Shaping a nanobody against a halobacterial kinase

Our target was an adenylylsulfate kinase-like kinase from Halobacteria. The site we'll look at spans a polar stretch from Ser36 to Glu45, a patch around Tyr67, Lys68 and Trp71, and a loop and helix running from Ile104 to Glu115.

Here is the target sequence: MILVICGPPGAGKTTIATALADRLAARGEAVSLHHSDAFSSRTYEQLSNRARADPTDELTIVDGTFYKRHWQTQFRTLEDVRFVHVTASLETCLERNRTRAAPINEQGVHVVYREFAEPDAALEIDTDDCAVETAVDRIEDALEAWGWLADDA

And here is the starting nanobody: QVQLVESGGGSVQAGGSLRLSCAASGSTSIIQIMGWFRQAPGKEREGVAALRTGDGSTYYADSVKGRFTVSLDNAKNTVYLQMNSLKPEDTALYYCAADPLGFPKPLDEEMYDYWGQGTQVTVSA

Co-folded model of the target and the binder:
């Protein structure tokens, strides 16, 4: 089971992915988390290989922008893949990018935001409208509804 | 859209130097980053050097730092790779690449949409 958390730089996807993984691990769930930022070359090839190598009956969370169509298509060839699209306004993405440890060029934020290929996501989260904890609650509820996570007693 | 043509490849003895050129044509004003990649026989393609066109920032693979220099001639839309102290391990097909986004992984081939056909560099012992 592969959950892709995608979205533009500065939208909050890494924060949400990490918080989700921590919460599920605290419940005793077996969860793997892979970040695109862990790689400096062949990023989506390596992400795909890591996700493919993980146990199919456990949850894999993948964190990356996925803004190019062919990265999204590459992952949809794997079994049991669903996308969560994490967004915010361009102004919010730019502001959060400026405060990151390693900001990207602002022109790059603009282009990625404008050129983002529609991911056909199973869940959309706007971080202008909700806190990280609420976003994680919504993802957890979706995982239960999909049968990827057992309902909480 | 953007076309890239490499030149300057050839054969040289170990310790020698070569200078590769990559001429960009077409919609070149959209280019934010240009890079050099190489593929040795039986190996995967790897990033060598890159240059961001806006601020001139340069990036190098560890294996070439101090030996290779990437530079840009904006007037000619041409990026260069000066290769000094060449080793037999530098033998490869060298590709020029370019991208409009200039995204933060300059040595990741997946970040580049435009590619040249390559120029061969052979370094003999």
């Amino acid at each position: 089971m592969i959950l892709v958390i995608c979205g533009p730089p500065g939208a909050g996807k890494t924060t949400i992915a990490t918080a989700l993984a921590d919460r599920l691990a605290a419940r005793g769930e077996a969860v793997s988390l892979h970040h695109s930022d862990a790689f400096s070359s062949r990023t989506y090839e390596q992400l795909s290989n890591r996700a493919r190598a993980d146990p199919t009956d456990e949850l894999t969370i993948v964190d990356g922008t996925f803004y190019k169509r062919h990265w999204q298509t590459q992952f949809r060839t794997l079994e049991d893949v669903r996308f969560v699209h994490v967004t915010a306004s361009l102004e919010t993405c730019l502001e959060r990018n400026r405060t990151r440890a390693a900001p990207i060029n602002e022109q790059g934020v603009h282009v990625v935001y404008r050129e983002f290929a529609e991911p056909d996501a199973a869940l959309e989260i706007d971080t202008d409208d909700c806190a990280v904890e609420t976003a994680v609650d919504r993802i957890e509820d979706a995982l239960e509804a999909w049968g990827w996570l057992a309902d909480d007693a | 859209q953007v076309q890239l043509v490499e030149s300057g490849g050839g054969s040289v003895q170990a310790g020698g130097s070569l200078r590769l050129s990559c001429a960009a044509s077409g919609s070149t004003s959209i280019i934010q980053i240009m890079g050099w990649f190489r593929q040795a026989p039986g190996k995967e393609r790897e990033g060598v050097a890159a240059l961001r066109t806006g601020d001139g920032s340069t990036y190098y693979a560890d294996s070439v730092k101090g030996r290779f220099t990437v530079s840009l001639d904006n007037a000619k839309n041409t990026v260069y790779l000066q290769m000094n102290s060449l080793k037999p391990e530098d033998t490869a097909l060298y590709y020029c690449a370019a991208d409009p986004l200039g995204f933060p992984k300059p040595l990741d081939e997946e970040m580049y949409d435009y590619w040249g056909q390559g120029t061969q560099v052979t370094v003999s012992a």

Residues are numbered sequentially along each chain, without an antibody numbering scheme. Nothing here was measured: the structures were computed, and every effect on binding reflects a prediction model's judgment of the interface. The starting nanobody made most of its contacts through CDR3 and served as our first lead.

We began with G102F, at a CDR3 glycine with no steady hold on the target. Upon this mutation, the complex was predicted to form less readily. The model could not place the variant reliably, so the contacts offered no explanation.

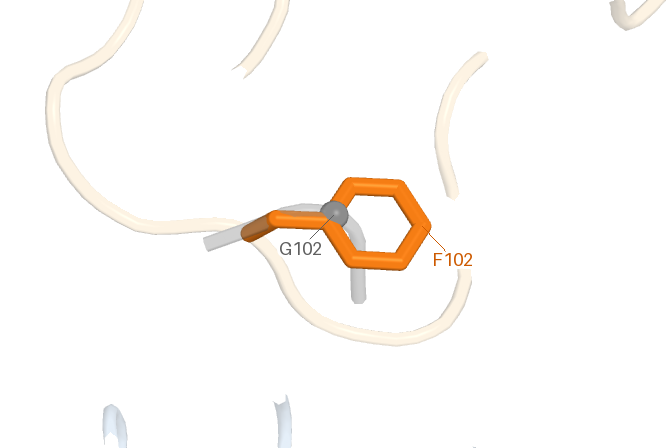
G102F, with the old side chain gray and the new one orange; target residues are blue in these close-ups, though none lies near enough to appear here. The close-ups each come from a single predicted structure, whose polar contacts are dashed; the description keeps to bonds found in a majority of the models.

Next came four CDR3 mutations together: D99E, L101M, F103L and P104V. Asp99 had formed a salt bridge with target Lys68, Leu101 had rested on Tyr67 and Val111, Phe103 had grazed Tyr67 and Val112, and Pro104 had leaned on Ile104. For this variant, the modelled interface bound worse. No dependable pose emerged, and no single mutation could be blamed.

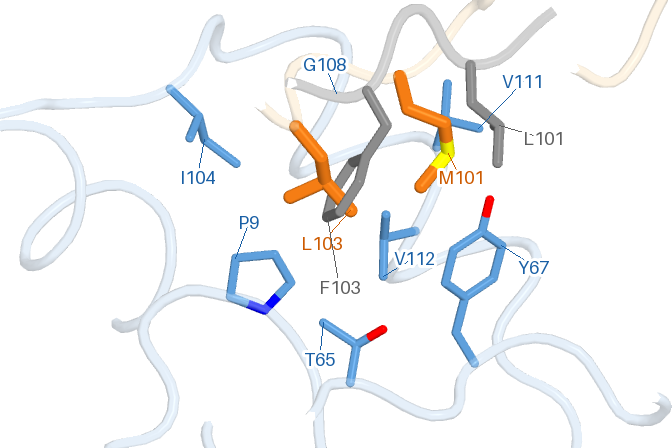
L101M and F103L, with target residues including Tyr67, Ile104, Val111 and Val112.

L101I changed only the leucine lying against target Tyr67 and Val111. My read of the prediction was a probable gain in affinity, and this became the current lead. Ile101 sat against Gly108, Val111 and Val112 of the target helix. The binder's Phe103 settled onto Tyr67 and its Glu110 gained a backbone hydrogen bond with Lys68, although Asp99 lost its salt bridge. Isoleucine branches closer to the backbone than leucine, which perhaps suited this nonpolar surface.

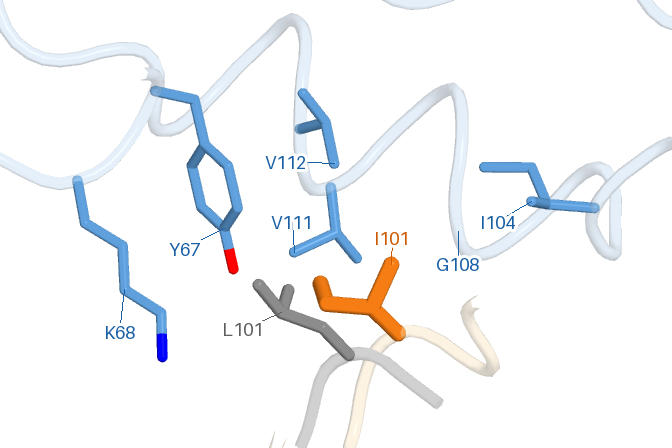
L101I, with target Tyr67, Gly108, Val111 and Val112.

D108Y replaced a CDR3 aspartate that nestled against target Ser40 and Ser41 and hydrogen-bonded to Thr43 and the backbone of Arg42 and Thr43. In the model, the variant performed far worse than the current lead, with no trustworthy pose. A small carboxylate can accept several hydrogen bonds from a loop, and a bulky ring probably could not stand in.

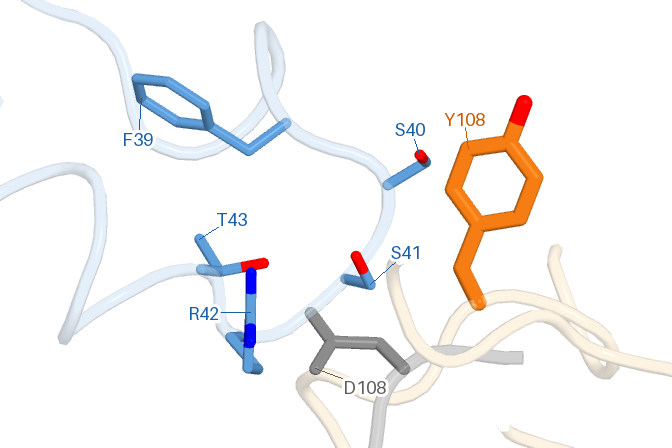
D108Y, with the target loop from Phe39 to Thr43.

In CDR1, I30L altered a residue that only brushed target Gln107. The prediction placed it about level with the current lead, so it was not kept. Leucine brushed the same glutamine, suggesting that little depended on this contact.

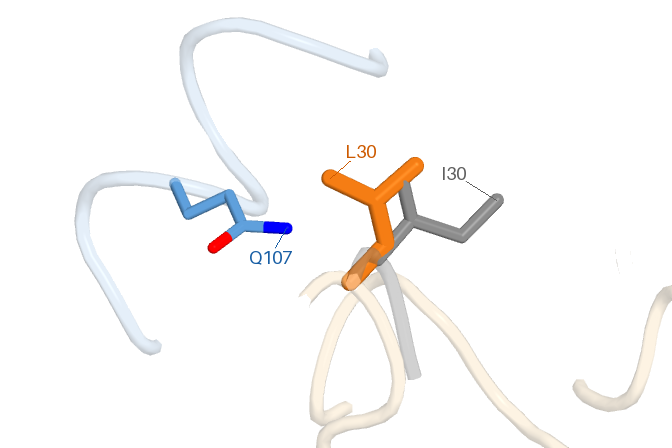
I30L, with target Gln107.

P104W replaced the CDR3 proline, now only lightly touching target Ala102 and Ile104. The complex was predicted to form about as readily, and the proline stayed. Tryptophan reached target Pro9 and Ile104, but the binder's Phe103 came off Tyr67, so the gain and loss may have cancelled.

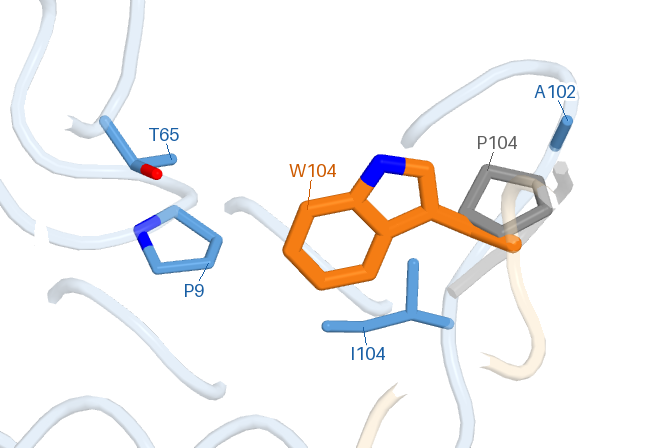
P104W, with target Pro9, Thr65, Ala102 and Ile104.

G102F then returned, this time beside Ile101, with the glycine just grazing target Ile104. The modelled interface bound better, making this the current lead. Phe102 gained a backbone hydrogen bond with target Asn105, while Ile101 let go of Val112. Only residue 101 distinguished this from the earlier attempt, so isoleucine presumably set the loop up to accommodate the ring.

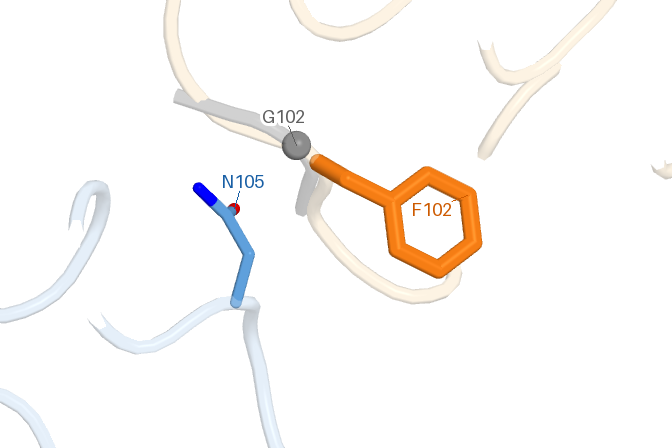
G102F, with target Asn105.

F103G removed the CDR3 ring resting on target Tyr67. My read of the model was a probable large loss in affinity. The pose shifted, with glycine only skimming Tyr67 and Gly108. The binder's Arg52 found Gln107 and Asp99 regained Lys68, but Gln32 left Asn105 and Ile101 left Gly108. In this setting, the ring seemed to help position the loop.

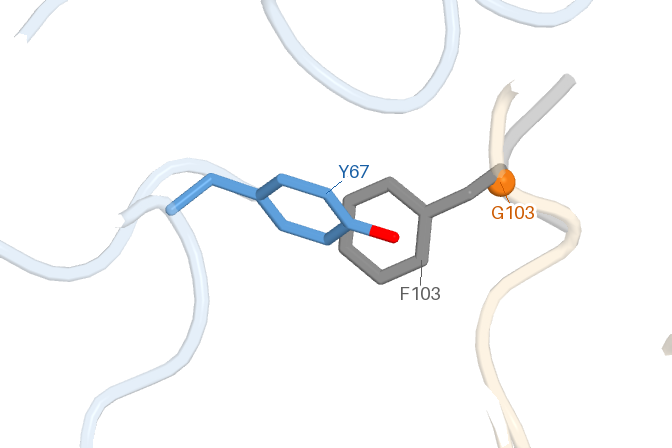
F103G, with target Tyr67 and the old binder laid onto the new pose.

K105R exchanged a CDR3 lysine that hydrogen-bonded to target Thr43 and the backbone of Ser36 and Phe39. The variant was predicted to perform far worse than the current lead, and it found no reliable pose. Charge alone was apparently not enough: arginine's broad, flat tip may not fit where lysine's compact one reached three partners.

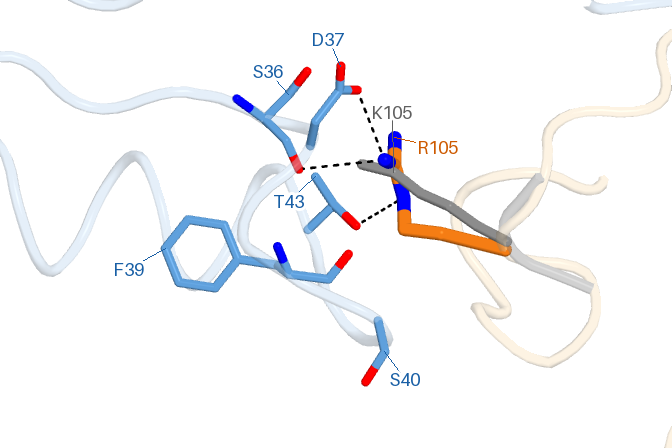
K105R, with target Ser36, Asp37, Phe39, Ser40 and Thr43.

Back in CDR1, Q32K changed a glutamine lying against target Asn105. The model ranked it below the current lead. Lysine hardly reached the asparagine, so it likely added a charge while giving up a useful contact.

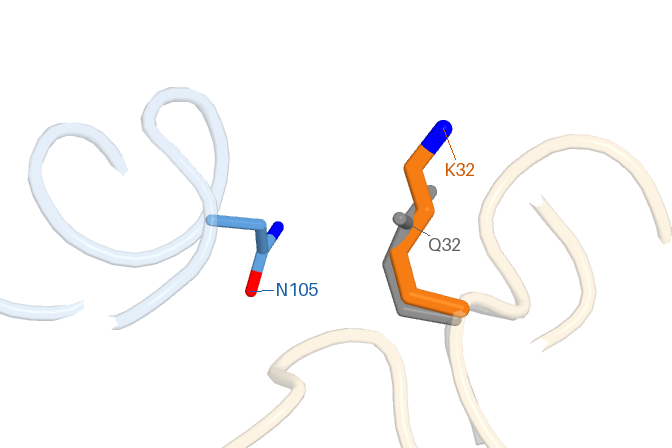
Q32K, with target Asn105.

F103T put a small polar side chain in place of the ring on target Tyr67. The complex was predicted to form far less readily, with no settled pose. Again, this version of the loop seemed to depend on its phenylalanine.

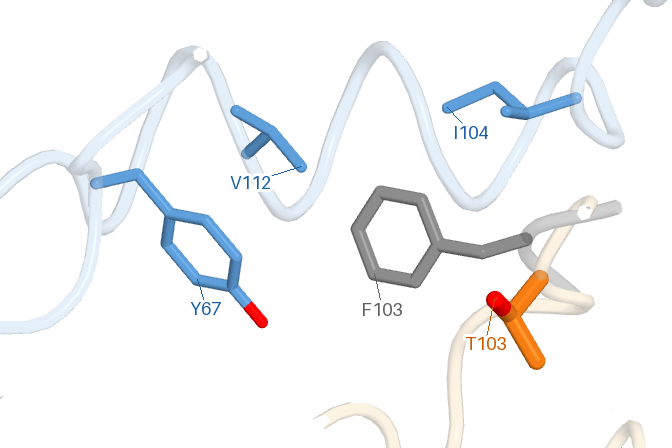
F103T laid onto the earlier design's pose, with target Tyr67, Ile104 and Val112.

Then I30R, R52I, P100T and F103G came together. Ile30 had no steady contact, Arg52 in CDR2 and Pro100 in CDR3 grazed target Asn105, and Phe103 lay on Tyr67. The predicted interface bound better, and all four entered the current lead.

Arg30 made no lasting contact, Ile52 brushed Asn105, Thr100 brushed Val111, and Gly103 formed a backbone hydrogen bond with Tyr67. The binder's Asp55 now bonded to Asn105, Asp99 recovered Lys68, and Ile101 traded Gly108 for Val112, while Gln32 left Asn105. No one mutation earned the credit, but the other three evidently changed what position 103 needed, perhaps because losing Pro100 freed the loop.

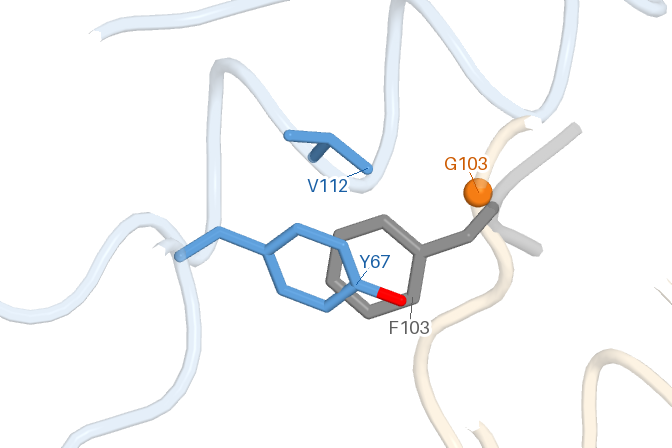
F103G, with target Tyr67 and Val112 and the old binder laid onto the new pose.

D55N removed the charge from the CDR2 aspartate bonded to target Asn105. I read the prediction as a probable loss in affinity. Asparagine merely skimmed Asn105 and Gln107, suggesting that the carboxylate was the better hydrogen-bond acceptor here.

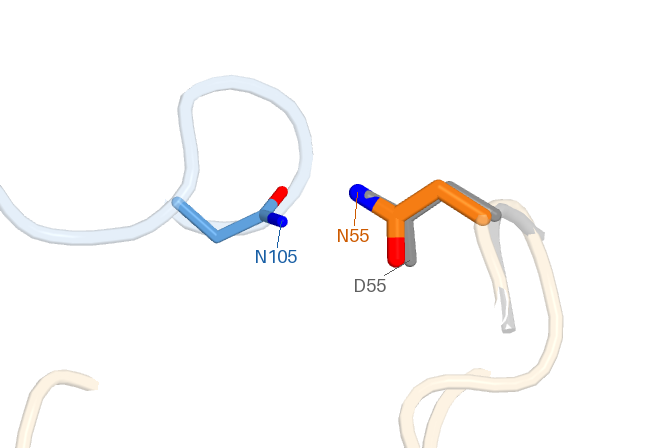
D55N, with target Asn105.

F102R replaced the CDR3 ring, which by now lay across target Asn105, Gln107 and Gly108. In the model, it performed far worse than the current lead. Arginine hydrogen-bonded to Asn105 and still met Gln107, but the binder's Asp55 lost Asn105, Ile101 lost Val112, and Gly103 lost its bond to Tyr67. One new hydrogen bond apparently could not repay that disruption.

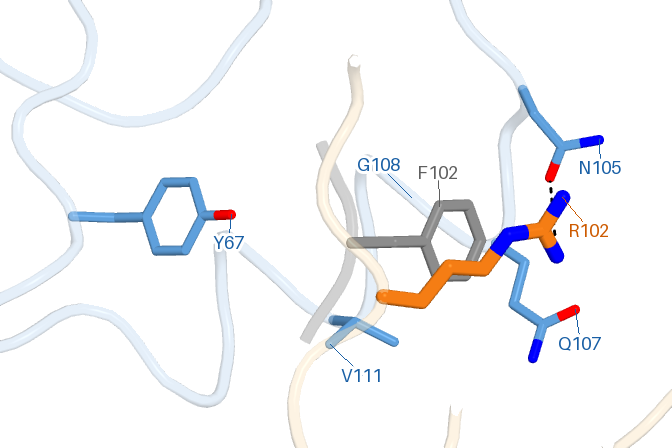
F102R, with target Tyr67, Asn105, Gln107, Gly108 and Val111.

P104D changed the CDR3 proline resting on target Ile104. The prediction put it above the current lead, which it replaced. Aspartate kept that contact, and the binder's Gln32 reached Val111. Yet the new charge sat near target Asp37, which should repel it, so the contacts did not readily explain the gain.

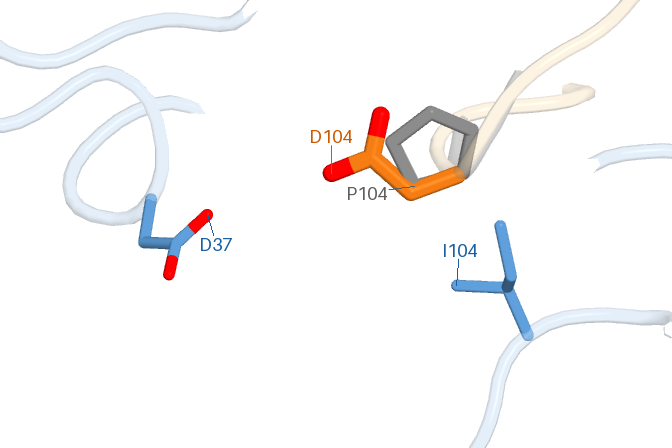
P104D, with target Asp37 and Ile104.

Another variant combined I52T and D55Y in CDR2 with G103H and L107Q in CDR3. Asp55 had bonded to target Asn105 and leaned on Gln107. The others made only glancing contacts: Ile52 with those same residues, Gly103 with Tyr67, Ile104 and Val112, and Leu107 with Ser40. The complex was predicted to form about as readily, and none was kept.

His103 nestled among target Pro9, Tyr67, Ile104, Gly108 and Val112, and the binder's Gln107 bonded to the Ser40 backbone. But Thr52 held nothing steadily, Tyr55 met Asn105 without a hydrogen bond, and Phe102 lost its packing on Asn105, Gln107 and Gly108. The changes may have offset one another.

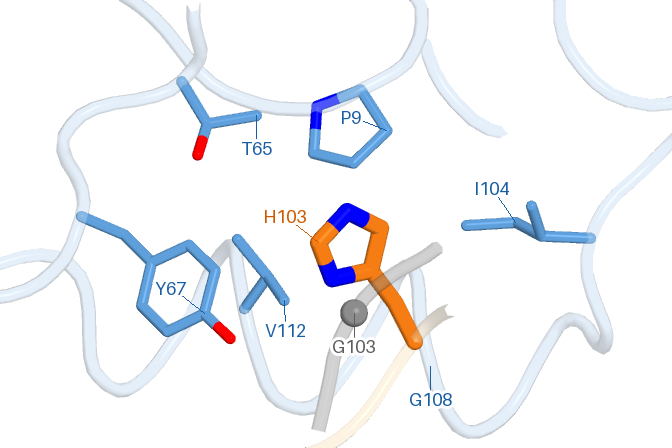
G103H, with target residues including Pro9, Tyr67, Ile104 and Val112.

G54K lengthened a CDR2 residue that grazed target Gln107. The modelled interface bound about the same, so glycine stayed. Lysine lay against Gln107 and hydrogen-bonded to it, but such a bond may gain little over one with water.

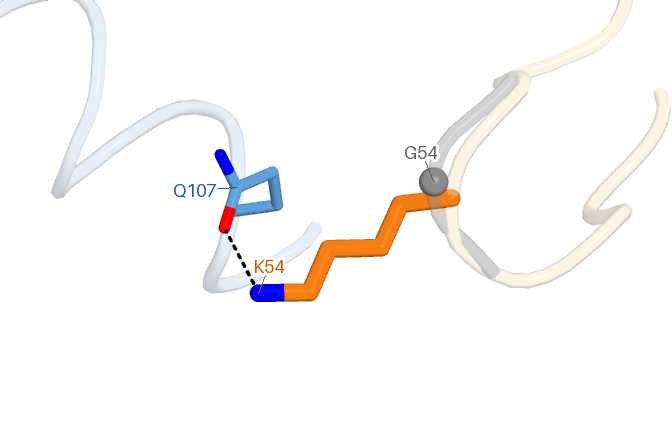
G54K, with target Gln107.

The best design overall therefore carried I30R, R52I, P100T, L101I, G102F, F103G and P104D. It was predicted to bind far better than the starting nanobody, with a confidently modelled interface.

Here is its sequence: QVQLVESGGGSVQAGGSLRLSCAASGSTSRIQIMGWFRQAPGKEREGVAALITGDGSTYYADSVKGRFTVSLDNAKNTVYLQMNSLKPEDTALYYCAADTIFGDKPLDEEMYDYWGQGTQVTVSA

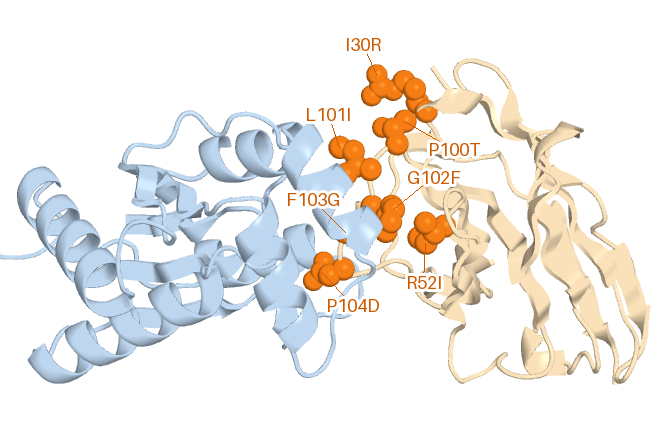
The whole final complex, with the target pale blue, the binder pale orange, and side chains that differ from the start as orange spheres.

So what does this target want? Along its polar stretch, the predictions favor a binder with lysine at 105 and aspartate at 108, both hydrogen-bonding to the target backbone. Against the helix bearing Val111, they favor isoleucine at 101 paired with phenylalanine at 102, supported by glutamine at 32 and by aspartate at 55 reaching target Asn105. Other binder contacts, never tested alone, rounded out the interface: Asp99 and Asp113 with target Lys68, Glu44 with Arg42, Glu110 with the backbone from Thr43 to Glu45, and Met111 with Trp71.

Binder position 104 favored aspartate for unclear reasons, while 103 tolerated glycine only alongside other mutations. The predictions argue against arginine at 102 or 105, tyrosine at 108, lysine at 32 and asparagine at 55, and against adding contacts at the expense of those already holding the loop.